# Editing a minibinder against a hotdog fold thioesterase

The target was a hotdog fold thioesterase from Pseudomonadota.

Target sequence: MDMSTGVDVDERAKQCAQAMVARDDASRELGIRLKVIHPGHAIMDMKIKPWMANGDGVCHGGLLFSLADTAMAFASNSRDDSYVAMSASIEFLSSARLGETVTAVAREEHRRGRTATYSVAVTDPSGNRVAQFLGRTYRVRGSVIDGPRSIPK

Starting binder: DSVDDKLEIILEGLANVPDDKLEETIIKLIEKLNGGPLSEENRKIVERIIEDFDKDGFINPSNIKKILRKQ

The two are predicted to dock like this:
Amino acid sequence: MDMSTGVDVDERAKQCAQAMVARDDASRELGIRLKVIHPGHAIMDMKIKPWMANGDGVCHGGLLFSLADTAMAFASNSRDDSYVAMSASIEFLSSARLGETVTAVAREEHRRGRTATYSVAVTDPSGNRVAQFLGRTYRVRGSVIDGPRSIPK
Amino acid sequence: DSVDDKLEIILEGLANVPDDKLEETIIKLIEKLNGGPLSEENRKIVERIIEDFDKDGFINPSNIKKILRKQ
């Protein structure tokens, strides 16, 4: 236990998430919503709209990647240390259909030094696995809650 | 099972739950894990969880942990 904290880690995670939601225009435009935030853990969802369809009539894989990447970002930034995406891979396991809401569950697998690794499972409303994402984040200077003002200009 | 294990089960069980089903699902999951009905005090805590969700747009598990720790 960090004896210097007295910090409510859940309140901190909430504050980080509120700051990120306020600044995340891309996710807002895509309809990506935060459902749950916890240190190292985020659940997000996205309704698949008709314009998201690829040439085969199912959700574009790049938009599934965006959902998973966003879930990793929220999980990774849930302790007020600022992290950015370093690398990621995704496996597309089944199709996601128009009109369905898909859910991404991001979970911290490992954190060491300046890097952390996250797994993100993307599922359809029945719980079927649509995609599996693995990503790595890198800690940068600054505070998630304070945002760009905490980073020297 | 520790409080953290029970919390993970609850949070994962909420992943695909529509917003209008959140309260009843939280109650069902906690009652299943604890093997009995929620106390009046813990039902008030669930009401607070939903109030916070309505305000913030997402669930933060602080109040769920309170229910689990009181077992």

All structures and binding effects here came from computation, not measurement.

## Helix 4 and the loop before it

Step 1 introduced P61R+S62G into the binder, which seemed to leave predicted affinity far lower. P61 had rested against target D10 and H38, with S62 grazing D10, but the variant could not be placed reliably. Arginine may have been too bulky, or glycine may have loosened helix 4. The starting design remained the current lead.

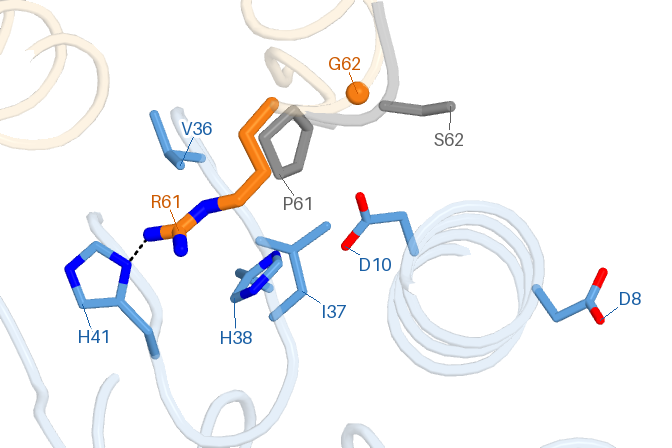
P61R+S62G near target D10 and H38, with old side chains gray, new ones orange and target residues blue. Only one of the repeated predictions is pictured each time, with dashes for its possible hydrogen bonds; the text counts only contacts that most of the models share.

In step 2, the A15W+F58M variant was predicted to bind far less strongly than the current lead. Binder A15 had sat against target I43, while F58 covered target K14, A17, Q18, L34, K35 and I37. No dependable complex emerged, perhaps because tryptophan crowded one loop or methionine could not replace the flat ring in the other.

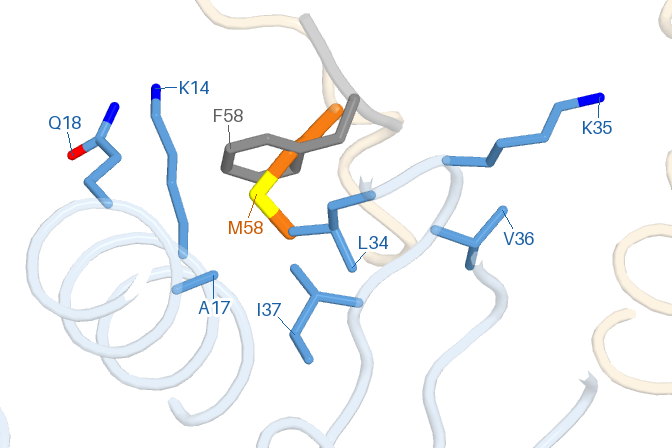
F58M laid onto the earlier design's pose, beside target A17, Q18, L34 and I37.

Modelling of L11N+G57D+I59V+P61V in step 3 placed it far below the current lead. Binder L11 had leaned on target V36 and H41, and I59 had formed backbone hydrogen bonds with target K35 and I37. Polar asparagine plausibly suited the V36 surface poorly, but with the binding mode unresolved, no edit could be singled out.

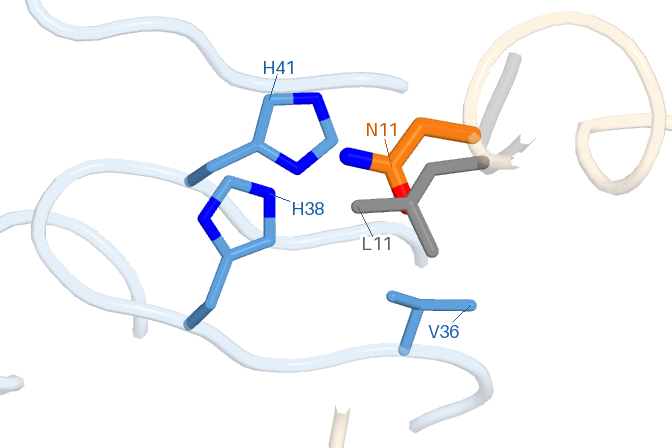
L11N with target V36, H38 and H41.

When introduced in step 4, F58I+I59Y severely impaired predicted binding. Both edits fell in the loop that paired with the target's strand, and no convincing arrangement remained. Losing the ring at binder position 58, or adding one at 59, may have disturbed that pairing.

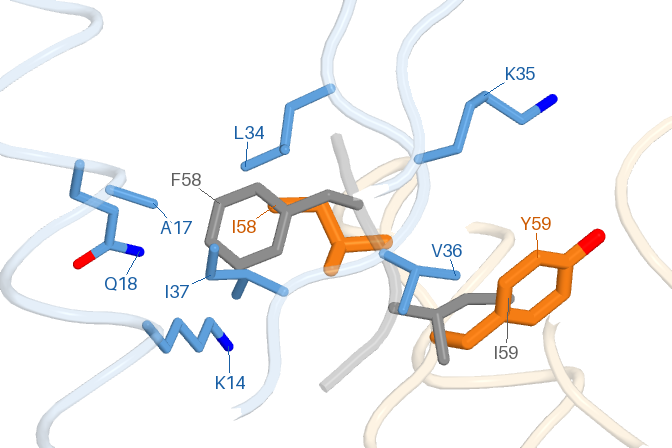
F58I+I59Y beside target A17, Q18 and L34 through I37.

With L7F+N60Y in step 5, the modelled interaction was badly undermined. Binder L7 had only brushed target H38, whereas N60 had hydrogen-bonded to the backbone of target D10 and lain against K14. The variant's placement was uncertain; tyrosine may have been too large to sit so near the target's helix.

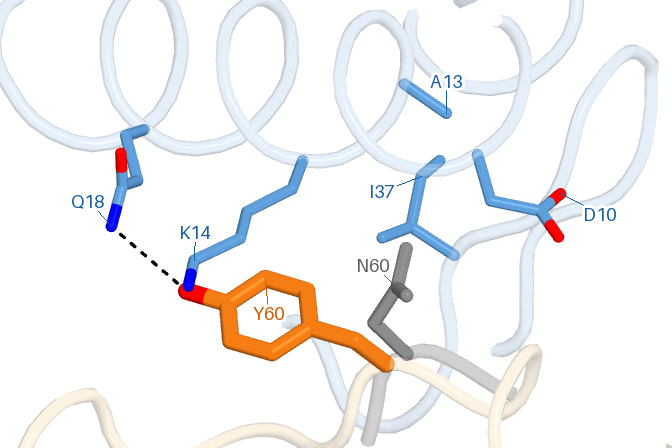
N60Y among target D10, K14 and I37.

## The loops along the target's strands

Step 6 tried A15I+F58M, whose computed affinity was much lower than the current lead's. No reliable structure showed what became of binder A15's backbone hydrogen bonds to target K35 and T103. As in step 2, F58M came with a larger residue at position 15, so crowding and loss of the ring could not be separated.

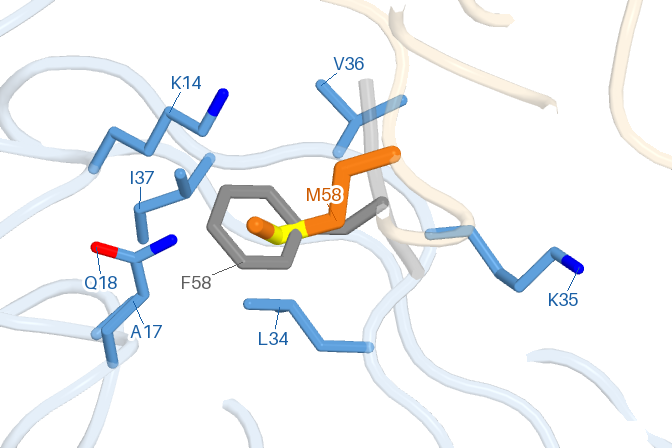
F58M with target K14, A17, Q18 and L34.

In step 7, V17S+N60Q appeared to leave predicted affinity lower. Binder S17 kept the backbone hydrogen bond to target K35, and Q60 still bonded to the backbone of target D10 while gaining contact with I37. Elsewhere, binder E12 lost its links to target H41 and R107, and binder K65 its salt bridge to target D10. The longer amide may have nudged the binder out of position.

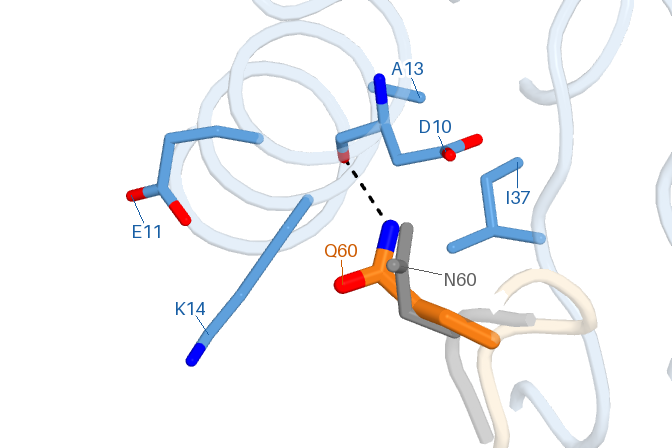
N60Q near target D10, K14 and I37.

The E12Y+V17P+D19E+F58I variant of step 8 was expected to bind far more weakly than the current lead. Binder E12 and D19 had formed salt bridges with target R107 and R33, respectively. Tyrosine removed a charge, proline constrained a loop and isoleucine replaced the broad ring; any of these might explain why no clear binding mode remained.

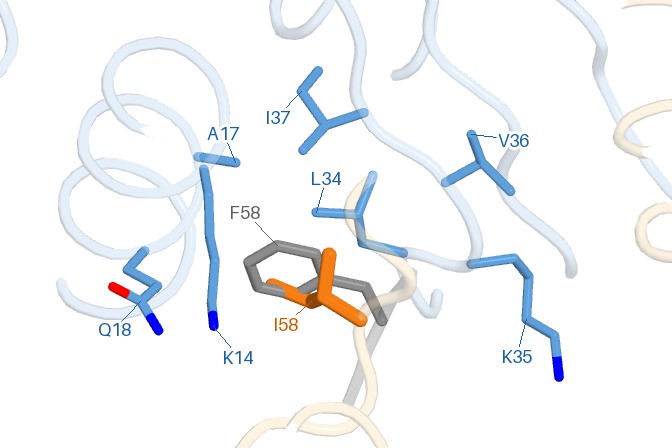
F58I beside target A17, Q18, L34 and I37.

Modelling put step 9, E8R+N16D, far beneath the current lead. Binder E8 had formed a salt bridge with target R107, and binder N16 had hydrogen-bonded to target T103 and T123. The new complex was uncertain, but like charges may have met: arginine facing target R107, and aspartate near target D124.

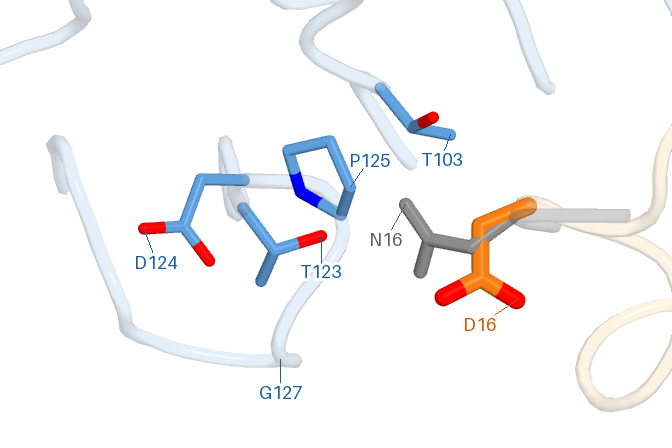
N16D with target T103, T123 and D124.

## Around target D10 and H38

Introducing L14I+P61S in step 10 improved predicted binding. Binder I14 preserved the backbone hydrogen bond to target K35. S61 stayed against target H38, hydrogen-bonded to it and to D10, and paired its backbone with target I37, although binder E12 lost its bond to target H41. Serine's hydroxyl and backbone NH, both absent from proline, offered a likely explanation, though the edit was not tested alone. This variant became the current lead.

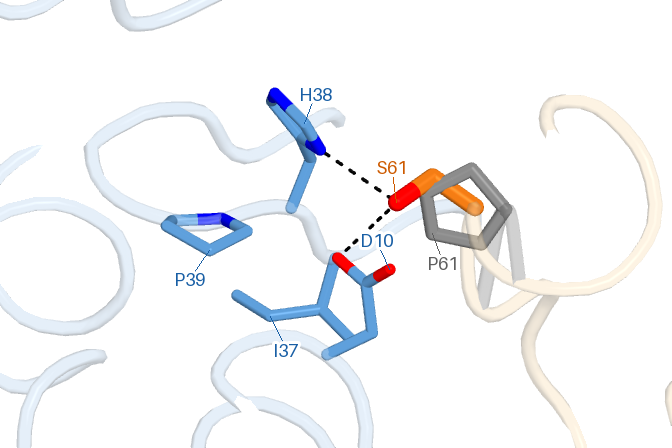
P61S beside target D10, I37 and H38.

Under E12S+I14L+D56P+N60S in step 11, the computed interaction was greatly weakened. The edits removed the binder acids that had paired with target R107 and K14, and shortened the side chain beside target D10. Lost salt bridges or a proline-distorted helix 3 could have been responsible, but no trustworthy structure settled it.

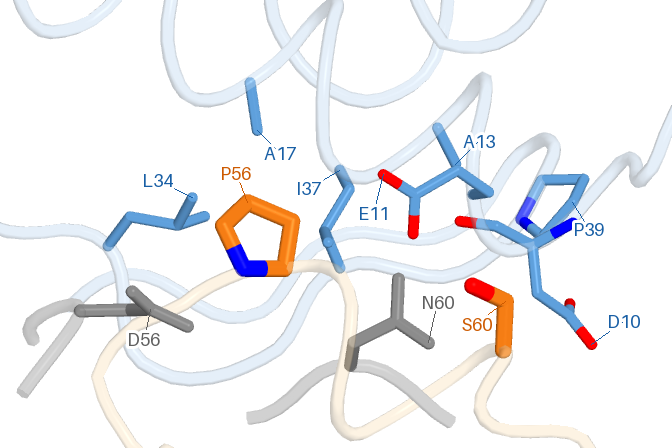
D56P+N60S laid onto the earlier design's pose, near target D10, A17 and I37.

For S62V+K65H in step 12, predicted affinity was higher than the current lead's. Binder V62 reached target E11 as well as D10, and H65 replaced lysine's salt bridge to D10 with a hydrogen bond. Binder E12 gained contact with target H41 and V105. Meanwhile, binder D56 and F58 lost contacts with target K14, and binder N60 its bond to target D10. Closer packing may have outweighed those losses, and both edits were kept.

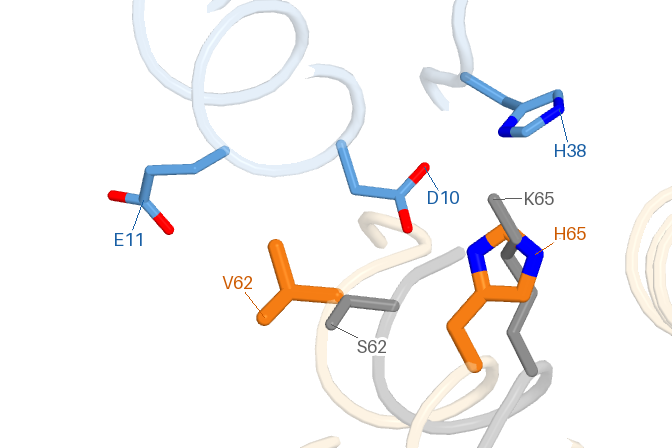
S62V+K65H with target D10, E11 and H38.

## Helix 1 and the far end of helix 4

In step 13, I14M+R69E seemed to lower predicted affinity. Binder I14 had lain against target V36 and bonded through its backbone to K35, whereas M14 only skimmed both. Binder R69's faint contact with target D10 also disappeared. Flexible methionine may have seated less well, or glutamate may have been unwelcome near that acid.

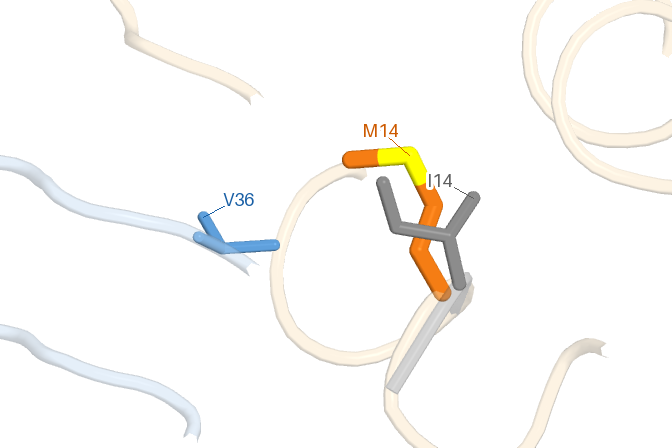
I14M beside target V36.

The D4E+E8L+L38V+R69L variant of step 14 was predicted to bind more strongly than the current lead. The binder's longer E4 reached target H38 with a hydrogen bond, while L8 stayed against target H41 without the salt bridge to R107. Binder V38 remained off the interface and L69 grazed target V7. Binder H65 and K66 gained contact with target G6 and V7, respectively, although binder E12 and I14 lost hydrogen bonds. Extending the interface's edge plausibly helped, and all four edits were carried forward.

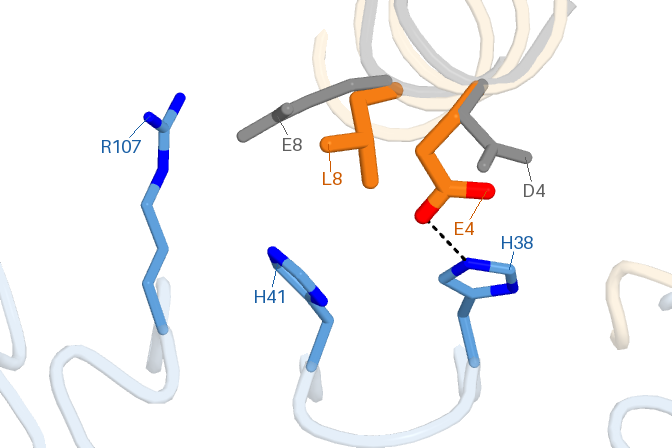
D4E+E8L near target H38, H41 and R107.

## The surface around target V36

Modelling of A15D+F58Y+I59Q+S61I in step 15 ranked it far below the current lead. The edits put a charge where binder A15 had met target I43, and removed the S61 hydroxyl beside target D10 and H38. Either could have been costly, as could the more polar loop at 58 and 59, but the variant had no well-defined placement.

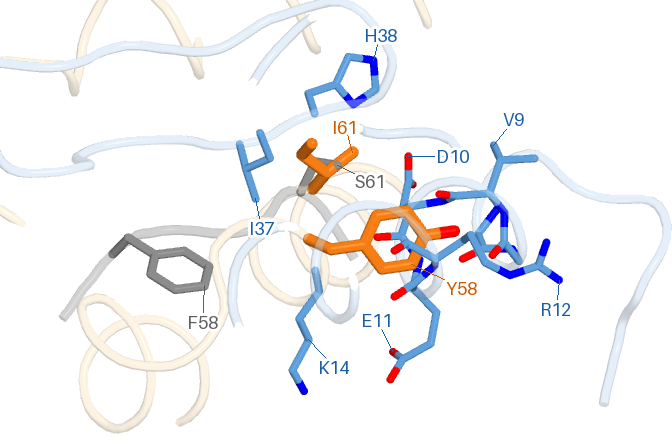
F58Y+S61I laid onto the earlier design's pose, with target D10, K14, I37 and H38.

Added in step 16, N16F+V17L+F58Y+I59K sharply impaired predicted binding. Binder N16 had hydrogen-bonded to target T103, while F58 had nestled among target A17, V21 and L34, and I59 against target V36. No credible complex remained, possibly because a hydroxyl and a charge suited those nonpolar surfaces poorly.

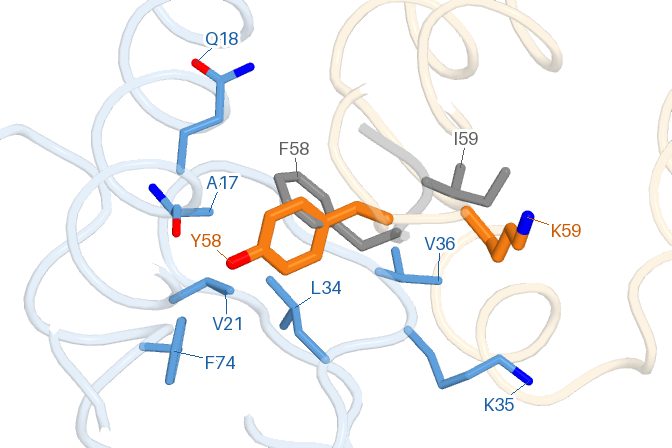
F58Y+I59K laid onto the earlier design's pose, beside target A17, V21, L34 and V36.

With L11S+V62N in step 17, the modelled interaction was heavily undermined. Binder L11 had pressed against target V36 and H38, but S11 made only glancing contacts, and N62 no longer reached target E11. Binder I59 also slipped off target V36, and binder D56 off target Q18. Hydrogen bonds returned at binder E12, I14 and A15, suggesting that these could not make up for lost packing.

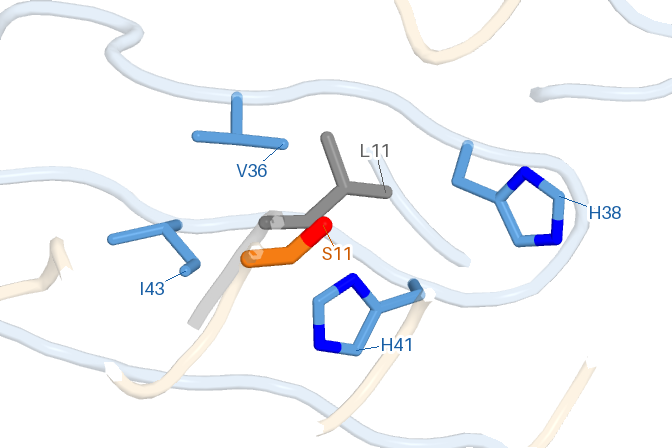
L11S among target V36, H38, H41 and I43.

## The whole interface

The best design was that of step 14, predicted to bind far better than the start. It carried D4E+E8L+L14I+L38V+P61S+S62V+K65H+R69L.

Final binder: DSVEDKLLIILEGIANVPDDKLEETIIKLIEKLNGGPVSEENRKIVERIIEDFDKDGFINSVNIHKILLKQ

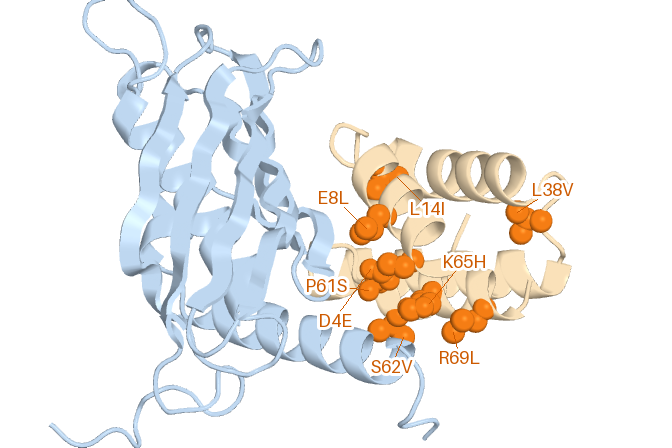
The final complex, with the target pale blue, the binder pale orange and side chains that differ from the start as orange spheres.

Every step combined edits, so preferences at single positions remained inferences. The predictions favored a binder that gripped the target's strand from L34 to H38. Binder F58 laid a plain aromatic ring between that strand and the target's helix, and I59 paired its backbone with the strand. Aliphatic L11 and I14 on the binder covered target V36, and small A15 fitted against target I43.

Around this core, the predictions favored a small hydrogen-bonding serine at binder position 61, with V62 and H65 against target D10. Polar binder residues lined the rim: E4 at target H38, E12 at target R107, N16 at target T103 and D56 at target Q18. They disfavored designs that replaced binder F58, I59 or N60, enlarged position 15, put a bulky side chain at 61 or made position 11 polar.